The surface this binder covers is a compact patch built around one strand of the target. The strand is greasy, running through leucines, an alanine, a valine and a cysteine, with a tryptophan just past its end. Helices flank it, bringing an arginine, a glutamine and more hydrophobic side chains, and a glycine-rich loop with a tyrosine closes one side. What does such a surface ask of a partner? Mostly oily side chains that fit, a backbone that can pair with the strand, and a few polar groups in the right places.

The target is a VRR-NUC domain-containing protein from Burkholderiales, possibly one domain of a longer chain. The binder is a nanobody, a single antibody domain that makes its contacts through three loops, CDR1, CDR2 and CDR3. Every structure and every outcome here is computed, read from how a structure prediction model scores the interface, and nothing is measured at the bench.

The target's sequence: MRDVEHAMQAAFVRWTSVCRIPEIELSHAVPNGGQRSKATAGRLKAEGVKPGVPDWQWPVARGGYIGLAIEFKSPGEGPTKEQRDRINALQMAGWLAVLCWDWEAASRVVKGYAGMIKLEFS
The starting nanobody's sequence: QVQLVESGGGLVQAGGSLRLSCAASGRTLNIGAIGWFRQAQGKEREFVATINRITGEIYYTNSVKGRFTISRDDATNTVYLQMNSLKPEDTAIYYCAAEPPTEMGVSTSEEDYDYWGQGTQVTVSS

Predicted structure:
């Protein structure tokens, strides 16, 4: 259900605006298409929009990972093949890439990730 | 990919304690959770306890709550199961298992665990 996933992601994003976790402002949502005309879909594809990219990303390094990616799913839904393939590829590239079926679970992932050891870049 | 090695099993009298260790190696960033399962002779393997490596969330099966404690040492990629007040019913082969981080939550189903150790025997005498 798109409305359920939208509400879930919106609640999560509201939480990120008040959670006071350092560097959370470097996170962003990824607009993954949705219902579009063929003309709009063609323009987005030409601009590099790809299927299966996780809905939300936080490109800061922690605990040996280079970033955190979260895909939101409606209760009872699993990932599409494109989503599963993208998540696996991100994990092979060094991301923590995960599925969450509610925004509270996503918040616990962010808290856990944020508490991992920061990498020194020098 | 991920290798798991259990240790710490043995023979103990009822009321005694044992500490099991599960050492993880290989691609340990591919671990989302590490759990303990056990299989008594003639029975199906059953869930005991699990800890999520990302969130720190812990779950126990009801029969071990208050007696068993799961913990983790991130520096050594080792998970421990402290088993106190042991009963003869706790006699089993204990396995550690790991699931990838793709699904967040706490799974008690062995089907969600991709990597398994060889098992360590725990025998509790009367």
């Amino acid at each position: 259900m798109r409305d359920v996933e939208h509400a879930m992601q919106a609640a999560f994003v509201r939480w990120t605006s008040v959670c006071r976790i350092p560097e959370i402002e470097l996170s962003h949502a990824v607009p993954n298409g949705g219902q579009r005309s063929k003309a709009t879909a063609g323009r987005l594809k030409a601009e590099g929009v790809k299927p299966g990219v996780p809905d939300w990303q936080w490109p800061v390094a922690r605990g040996g990972y280079i970033g955190l990616a979260i895909e939101f799913k409606s209760p009872g839904e699993g990932p599409t093949k494109e989503q599963r393939d993208r998540i696996n590829a991100l994990q092979m590239a060094g991301w923590l890439a995960v599925l969450c079926w509610d925004w509270e679970a996503a918040s616990r992932v962010v808290k856990g990730y944020a508490g991992m050891i920061k990498l020194e870049f020098s | 990919q991920v290798q798991l090695v259990e240790s710490g099993g043995g023979l103990v009298q009822a009321g005694g304690s044992l500490r099991l260790s599960c050492a993880a190696s290989g691609r340990t960033l591919n671990i989302g959770a590490i759990g303990w399962f056990r299989q008594a002779q003639g029975k199906e393997r059953e869930f005991v306890a699990t800890i999520n490596r990302i969130t720190g969330e812990i779950y126990y099966t009801n029969s071990v709550k208050g007696r068993f404690t799961i913990s983790r040492d991130d520096a050594t990629n080792t998970v421990y199961l402290q088993m106190n007040s042991l009963k003869p019913e706790d006699t089993a082969i204990y396995y550690c298992a790991a699931e990838p981080p793709t699904e967040m939550g706490v799974s008690t189903s062995e089907e969600d665990y991709d990597y398994w150790g060889q098992g360590t025997q725990v025998t509790v005498s009367s």

Residues are numbered sequentially along each chain as shown. In the starting model, CDR3 lies along the target strand: Thr102 and Met104 of the binder both form backbone hydrogen bonds with the target's Leu99, Met104 also packs against Val98, Cys100 and Val109, Pro101 meets Leu96, and Glu103 rests on Trp101. From CDR2, Ile54 sits against the target's Leu96 and Met116, Thr55 touches Arg108 and Val109, Arg53 hydrogen-bonds Tyr65, and Glu57 forms a salt bridge with Arg108. From CDR1, Leu29 covers Gly64 and Tyr65, and its backbone hydrogen-bonds the tyrosine. This design is our first reference.

Take the glutamate 57 to aspartate mutant, in CDR2. Do we tag it better, worse or a tie? A tie, by prediction, so the reference stays. Glu57 holds the target's Arg108 by a salt bridge, and Asp57 holds it too. Aspartate is one carbon shorter but carries the same negative charge, which probably explains why so little changes. In this model Met104 loses its backbone bond to Leu99 and its contact with Cys100, at no visible cost.

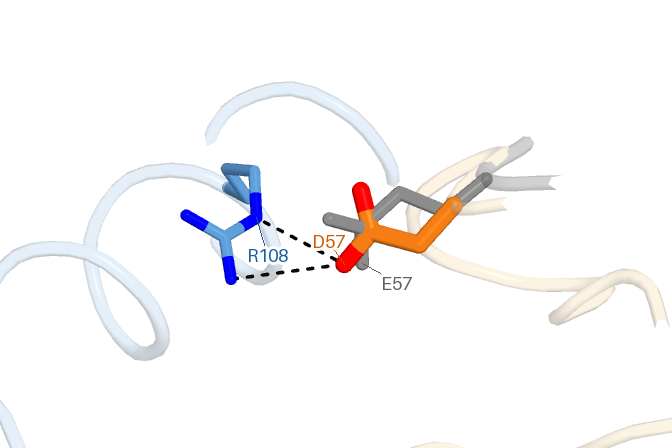
Glutamate 57 to aspartate beside the target's Arg108, with the old side chain gray, the new one orange and the target blue. The close-ups each come from a single predicted structure, whose polar contacts are dashed; the text goes by what most predictions agree on, which may be fewer bonds.

Could I trouble you to assess a double mutant, arginine 27 to aspartate with arginine 53 to phenylalanine: does it make a better or a worse binder? A far worse one, the model predicts, and the reference is kept. Arg27, in CDR1, only grazes the target's Gln91 and Met92, whereas Arg53, in CDR2, hydrogen-bonds Tyr65. With both replaced, the model no longer settles on a trustworthy placement, so there are no new contacts to read. Phenylalanine's side chain cannot hydrogen-bond, which may be part of the trouble, but the two substitutions arrive together and neither can be blamed alone.

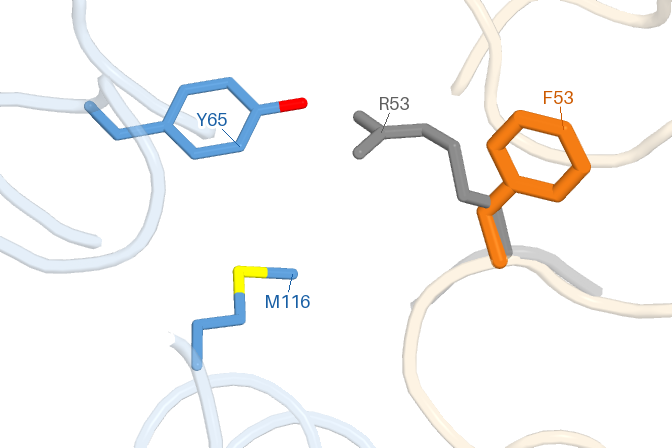
Arginine 53 to phenylalanine, laid onto the earlier design's pose, near the target's Tyr65 and Met116.

Is there any predicted binding penalty from arginine 27 to serine together with proline 101 to methionine? Yes, a large one, and the reference stands. Arg27 is the same marginal CDR1 residue as before, and Pro101 is the CDR3 residue that packs on the target's Leu96. Once again the predicted placement is not dependable. Methionine is oily enough for a leucine, so greasiness alone does not account for the drop. The contacts leave the cause open, and the pair does not tell us which change matters.

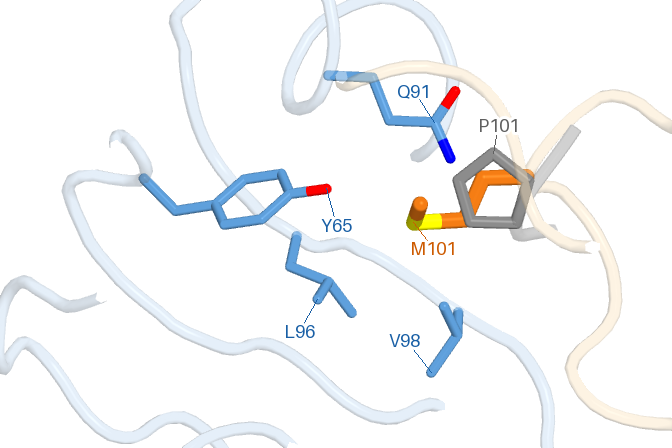
Proline 101 to methionine, with the target's Tyr65, Gln91, Leu96 and Val98.

Next, threonine 102 to isoleucine, in CDR3: better, worse or a tie? Another predicted tie, and the reference does not move. Thr102 packs on the target's Leu99 and pairs with it through the backbone. Ile102 keeps the backbone pairing but now leans on Ile87 instead. Meanwhile Met104 loses its own backbone bond to Leu99 and its touch on Cys100. One oily contact replaces another, so the exchange plausibly comes out even.

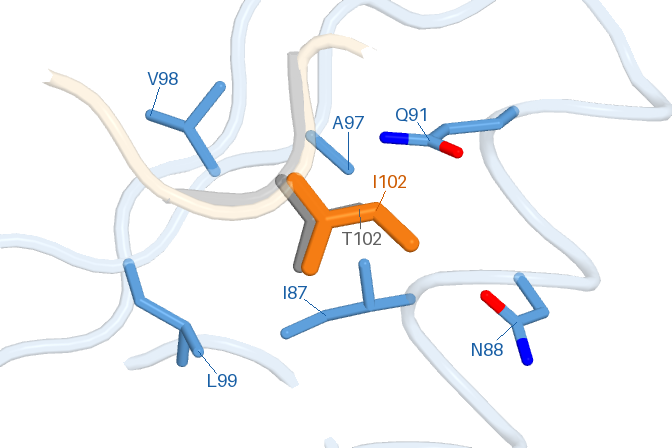
Threonine 102 to isoleucine among the target's Ile87, Asn88, Gln91, Ala97, Val98 and Leu99.

Now keep the position and change the chemistry. Would you say that threonine 102 to glutamine turns this into a better or a worse binder? Neither; it is predicted to stay comparable, and the reference is unchanged. Gln102 keeps the backbone bond to Leu99, packs on the target's Ile87 and Gln91, and adds a hydrogen bond to Asn88. That is a longer contact list with no predicted gain. A long polar side chain can reach more neighbors, but perhaps it gives up as much as it wins, and counting contacts is not the same as predicting affinity.

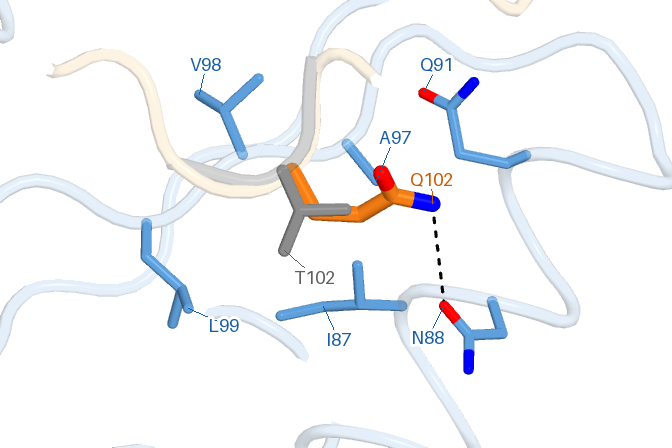
Threonine 102 to glutamine among the target's Ile87, Asn88, Gln91, Ala97, Val98 and Leu99.

Any penalty from isoleucine 54 to threonine, in CDR2? Yes, a severe one in the prediction, and the reference is retained. Ile54 packs on the target's Leu96 and Met116, both hydrophobic. Threonine is smaller and carries a hydroxyl, so it likely fills this oily spot poorly. The mutant has no reliable predicted pose, so that reading rests on what the isoleucine does, not on anything seen for the threonine.

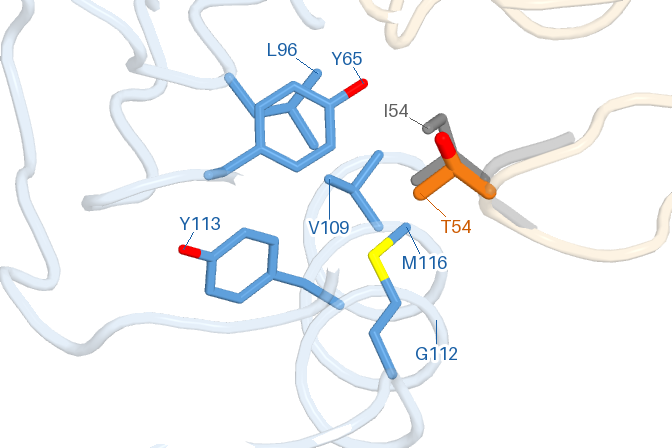
Isoleucine 54 to threonine, laid onto the earlier design's pose, near the target's Tyr65, Leu96, Val109, Gly112, Tyr113 and Met116.

How do we tag methionine 104 to isoleucine, in the middle of CDR3? Better, the model predicts, and this mutant becomes the reference. Yet Ile104 has just the contacts Met104 has: Val98, Cys100 and Val109 of the target, plus the backbone bond to Leu99. The one recorded difference is elsewhere, where Ile54 of the binder now also packs on Val109. Both side chains are hydrophobic and suit the greasy strand, and that extra oily contact may contribute to the gain, though the contacts do not prove it.

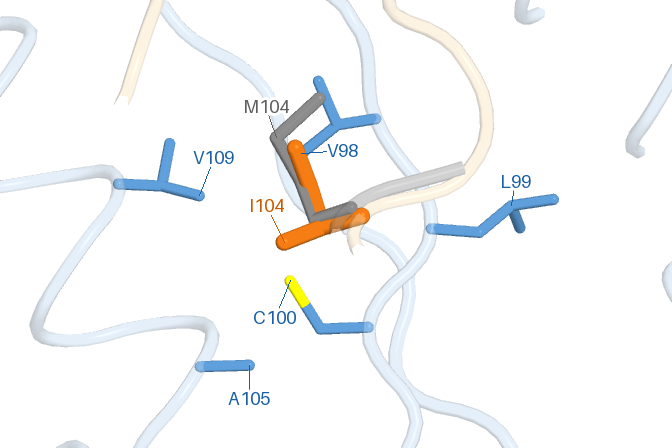
Methionine 104 to isoleucine among the target's Val98, Leu99, Cys100, Ala105 and Val109.

One step along CDR3, does glycine 105 to arginine make a better or a worse binder? A better one, by prediction, and it is carried forward as the new reference. Gly105 has no side chain and no steady contact with the target. Arg105 packs on Trp101. A long side chain lying against a large aromatic one buries surface that was open before, which is a reasonable explanation for the gain.

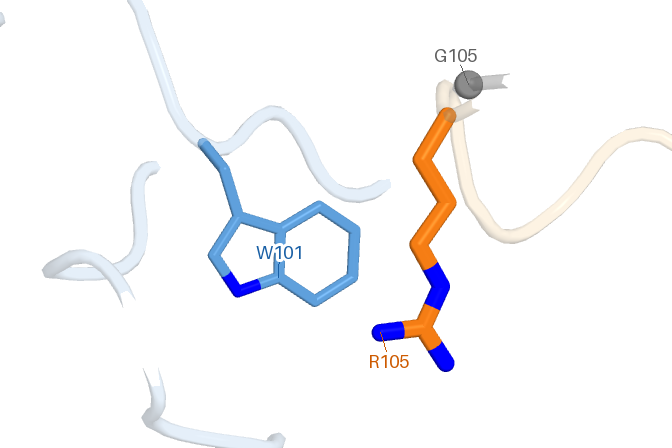
Glycine 105 to arginine beside the target's Trp101.

Does anything get lost, in predicted binding, with leucine 29 to phenylalanine plus threonine 102 to leucine? Yes, a great deal, and the reference holds. Phe29, in CDR1, keeps Leu29's contacts with the target's Gly64 and Tyr65, along with the backbone bond to Tyr65, and even adds Gly94. In the current reference Thr102 also hydrogen-bonds Gln91. Leu102 has no polar group to do so, though it packs on Ile87 and Leu99 and keeps the backbone pairing. That missing bond may matter, but the substitutions come as a pair and the size of the drop is not explained.

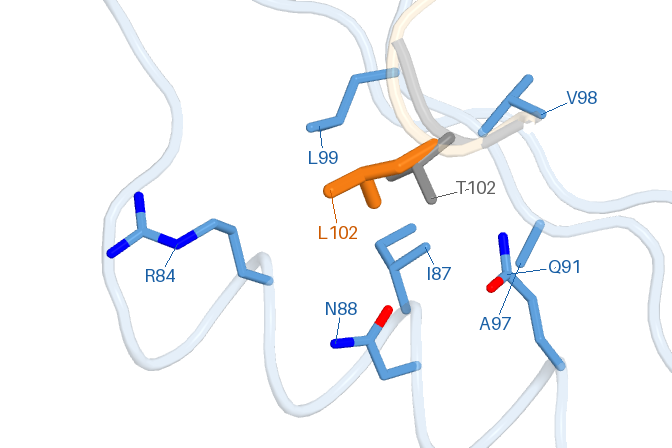
Threonine 102 to leucine among the target's Arg84, Ile87, Asn88, Gln91, Ala97, Val98 and Leu99.

Tag this one: asparagine 52 to isoleucine, in CDR2. Worse, in the model's view, so the reference stays. Neither Asn52 nor Ile52 has a steady contact with the target. Nearby, Ile54 even gains contacts with Gly112 and Tyr113. The contacts offer no explanation for the decline. It is a useful caution that a residue can matter to the prediction without touching the target.

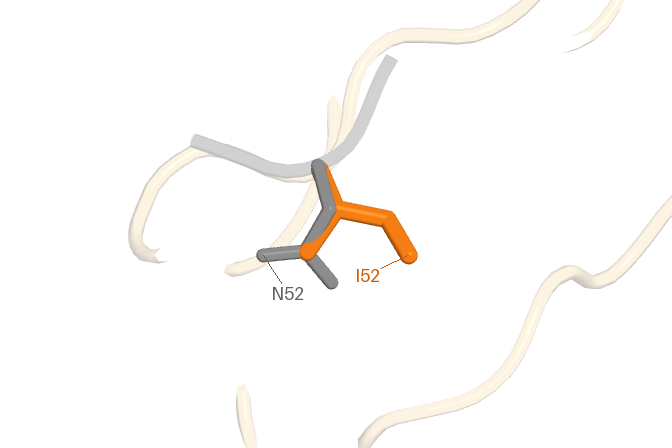
Asparagine 52 to isoleucine, with no target residue close enough to be drawn.

What about threonine 102 to isoleucine again, now joined by glutamate 103 to lysine: a better binder or a worse one? A worse one, it is predicted, and the reference remains. Ile102 keeps the packing and backbone bond at the target's Leu99 but loses the hydrogen bond to Gln91, which its oily side chain cannot make. Lys103 still packs on Trp101, with its charge reversed. Either change could contribute, and this mutant does not separate them.

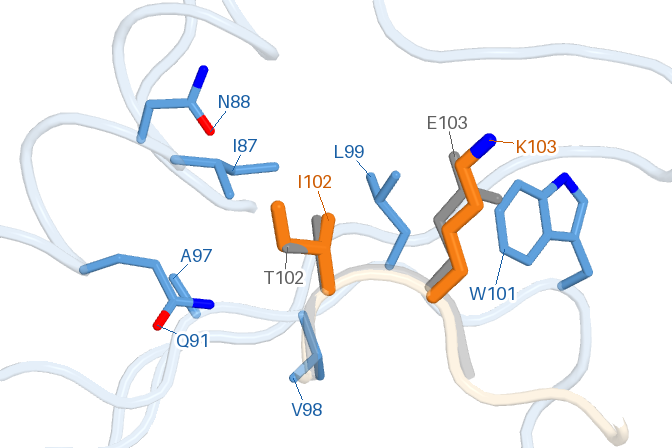
Threonine 102 to isoleucine and glutamate 103 to lysine, with the target's Ile87, Asn88, Gln91, Ala97, Val98, Leu99 and Trp101.

Any penalty from arginine 53 to glutamate, this time on its own? Yes, a large predicted one, and the reference is kept. Arg53 hydrogen-bonds the target's Tyr65, while Glu53 has no steady contact at all. The substitution swaps a long positive side chain for a shorter negative one, and losing the link to the tyrosine is the likeliest reason for the fall.

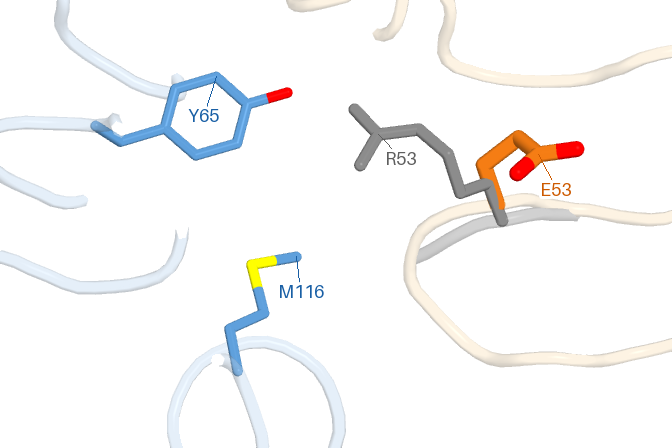
Arginine 53 to glutamate near the target's Tyr65 and Met116.

Better, worse or a tie for asparagine 30 to arginine combined with glutamate 57 to aspartate? Better, by prediction, and the pair becomes the reference. Asn30, in CDR1, has no steady contact, whereas Arg30 packs on the target's Met92. Asp57 keeps the salt bridge to Arg108 and now packs on it as well. The aspartate alone is a predicted tie in the starting design, which hints that Arg30 contributes, perhaps through its longer reach. Arg30 is never tested by itself, though, so the credit stays shared.

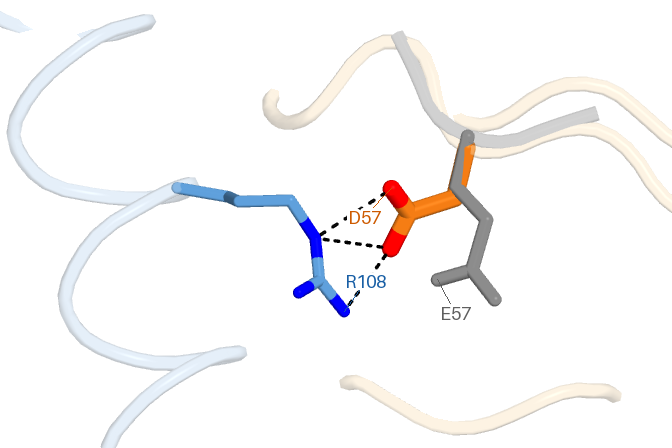
Glutamate 57 to aspartate beside the target's Arg108, in the mutant that also carries arginine 30.

Suppose we now reverse an earlier step, isoleucine 104 back to methionine. Is the binder better or worse for it? Neither; the prediction calls it comparable, and the reference keeps its isoleucine. Met104 makes the same contacts with the target's Val98, Cys100 and Val109 and the same backbone bond to Leu99. Both residues are oily and can cover this patch, so the earlier advantage of isoleucine seems to depend on the rest of the design.

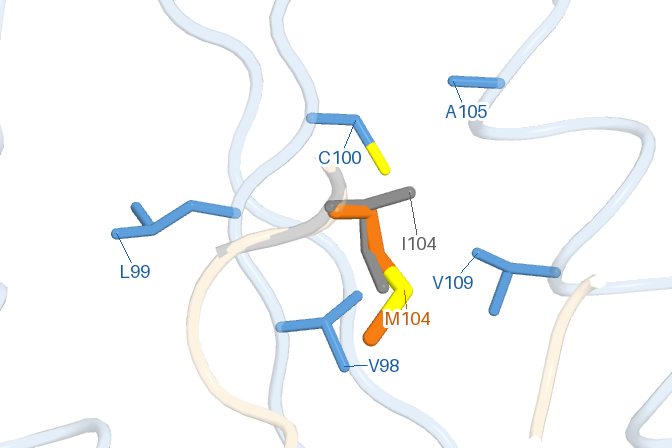
Isoleucine 104 to methionine among the target's Val98, Leu99, Cys100, Ala105 and Val109.

Does arginine 53 to glycine carry a penalty? It does, and the model predicts a heavy one, so the reference stays. Glycine has no side chain with which to hydrogen-bond Tyr65, and Gly53 has no steady contact. Thr102 picks up packing on the target's Ile87 and Gln91 while losing its hydrogen bond to Gln91, and Glu103 gains packing on Leu99. Those additions evidently do not compensate. As with glutamate, the missing link to Tyr65 is the probable cause.

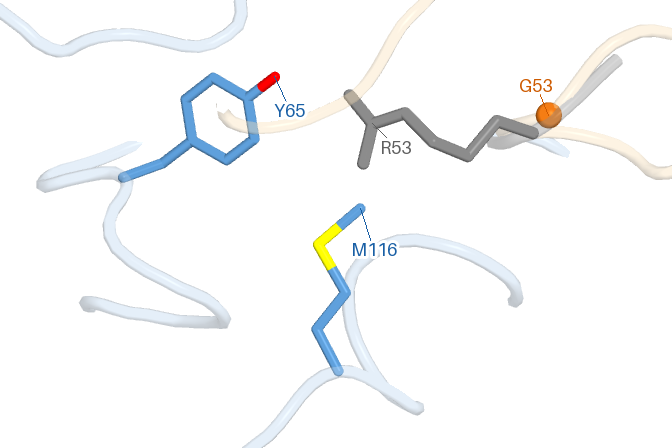
Arginine 53 to glycine near the target's Tyr65 and Met116.

And isoleucine 104 to leucine, as mild a substitution as one can draw: which tag? Worse, and by a wide margin in the prediction, so the reference is kept. Leu104 still packs on the target's Val98, Cys100 and Val109, and Ile54 gains Met116. What goes is the backbone bond to Leu99. Yet Met104 loses that same bond in two earlier ties, so its absence alone does not explain the fall. Leucine is as oily as isoleucine but differently shaped, and a poorer fit is only a possibility.

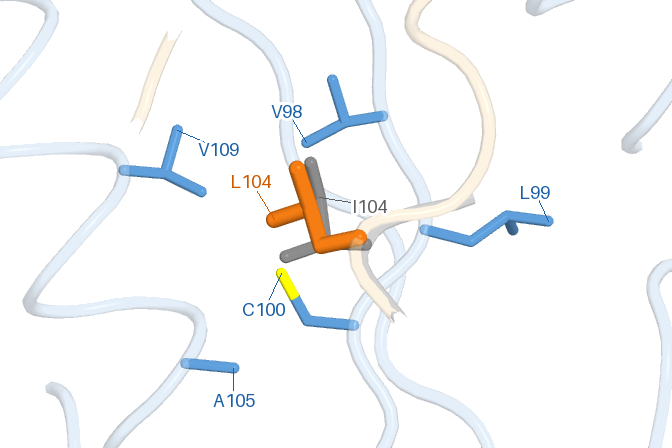
Isoleucine 104 to leucine among the target's Val98, Leu99, Cys100, Ala105 and Val109.

So where does the reference end up? The best design overall carries four substitutions relative to the start: asparagine 30 to arginine, glutamate 57 to aspartate, methionine 104 to isoleucine and glycine 105 to arginine. It is predicted to be far better than the starting nanobody, with a confidently modelled interface.

The final nanobody's sequence: QVQLVESGGGLVQAGGSLRLSCAASGRTLRIGAIGWFRQAQGKEREFVATINRITGDIYYTNSVKGRFTISRDDATNTVYLQMNSLKPEDTAIYYCAAEPPTEIRVSTSEEDYDYWGQGTQVTVSS

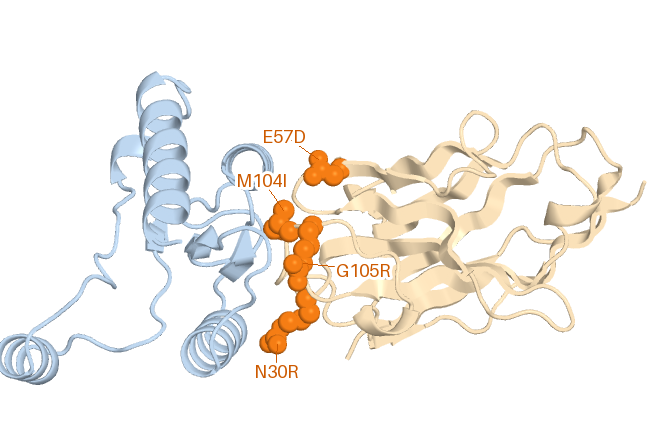
The whole final complex, with the target pale blue, the binder pale orange and the side chains that differ from the start shown as orange spheres.

What, then, does this target want from a binder? The predictions favor an oily CDR3 residue at 104 against Val98, Cys100 and Val109. Isoleucine or methionine serves, while leucine is best avoided. They favor arginine at 53 to hydrogen-bond Tyr65, since glutamate and glycine both fail there alone, and phenylalanine fails in company. At 54 they favor a greasy isoleucine facing Leu96, and the smaller, more polar threonine does badly.

Position 57 wants a negative charge for Arg108, and aspartate or glutamate will do. Position 105 rewards an arginine that can cover Trp101. Arginine at 30, reaching Met92, looks helpful, but it is tested only alongside aspartate 57. Position 102 tolerates threonine, isoleucine or glutamine in the starting design. In the later one, threonine also bonds Gln91, and the oily replacements fall short, though always with a second change beside them.

Asparagine 52 is better left alone, for reasons the contacts do not show. Leu29, Pro101 and Glu103 all touch the target, but they change only in company, so their own preferences remain open. Whether any of these designs really binds is a question for experiment.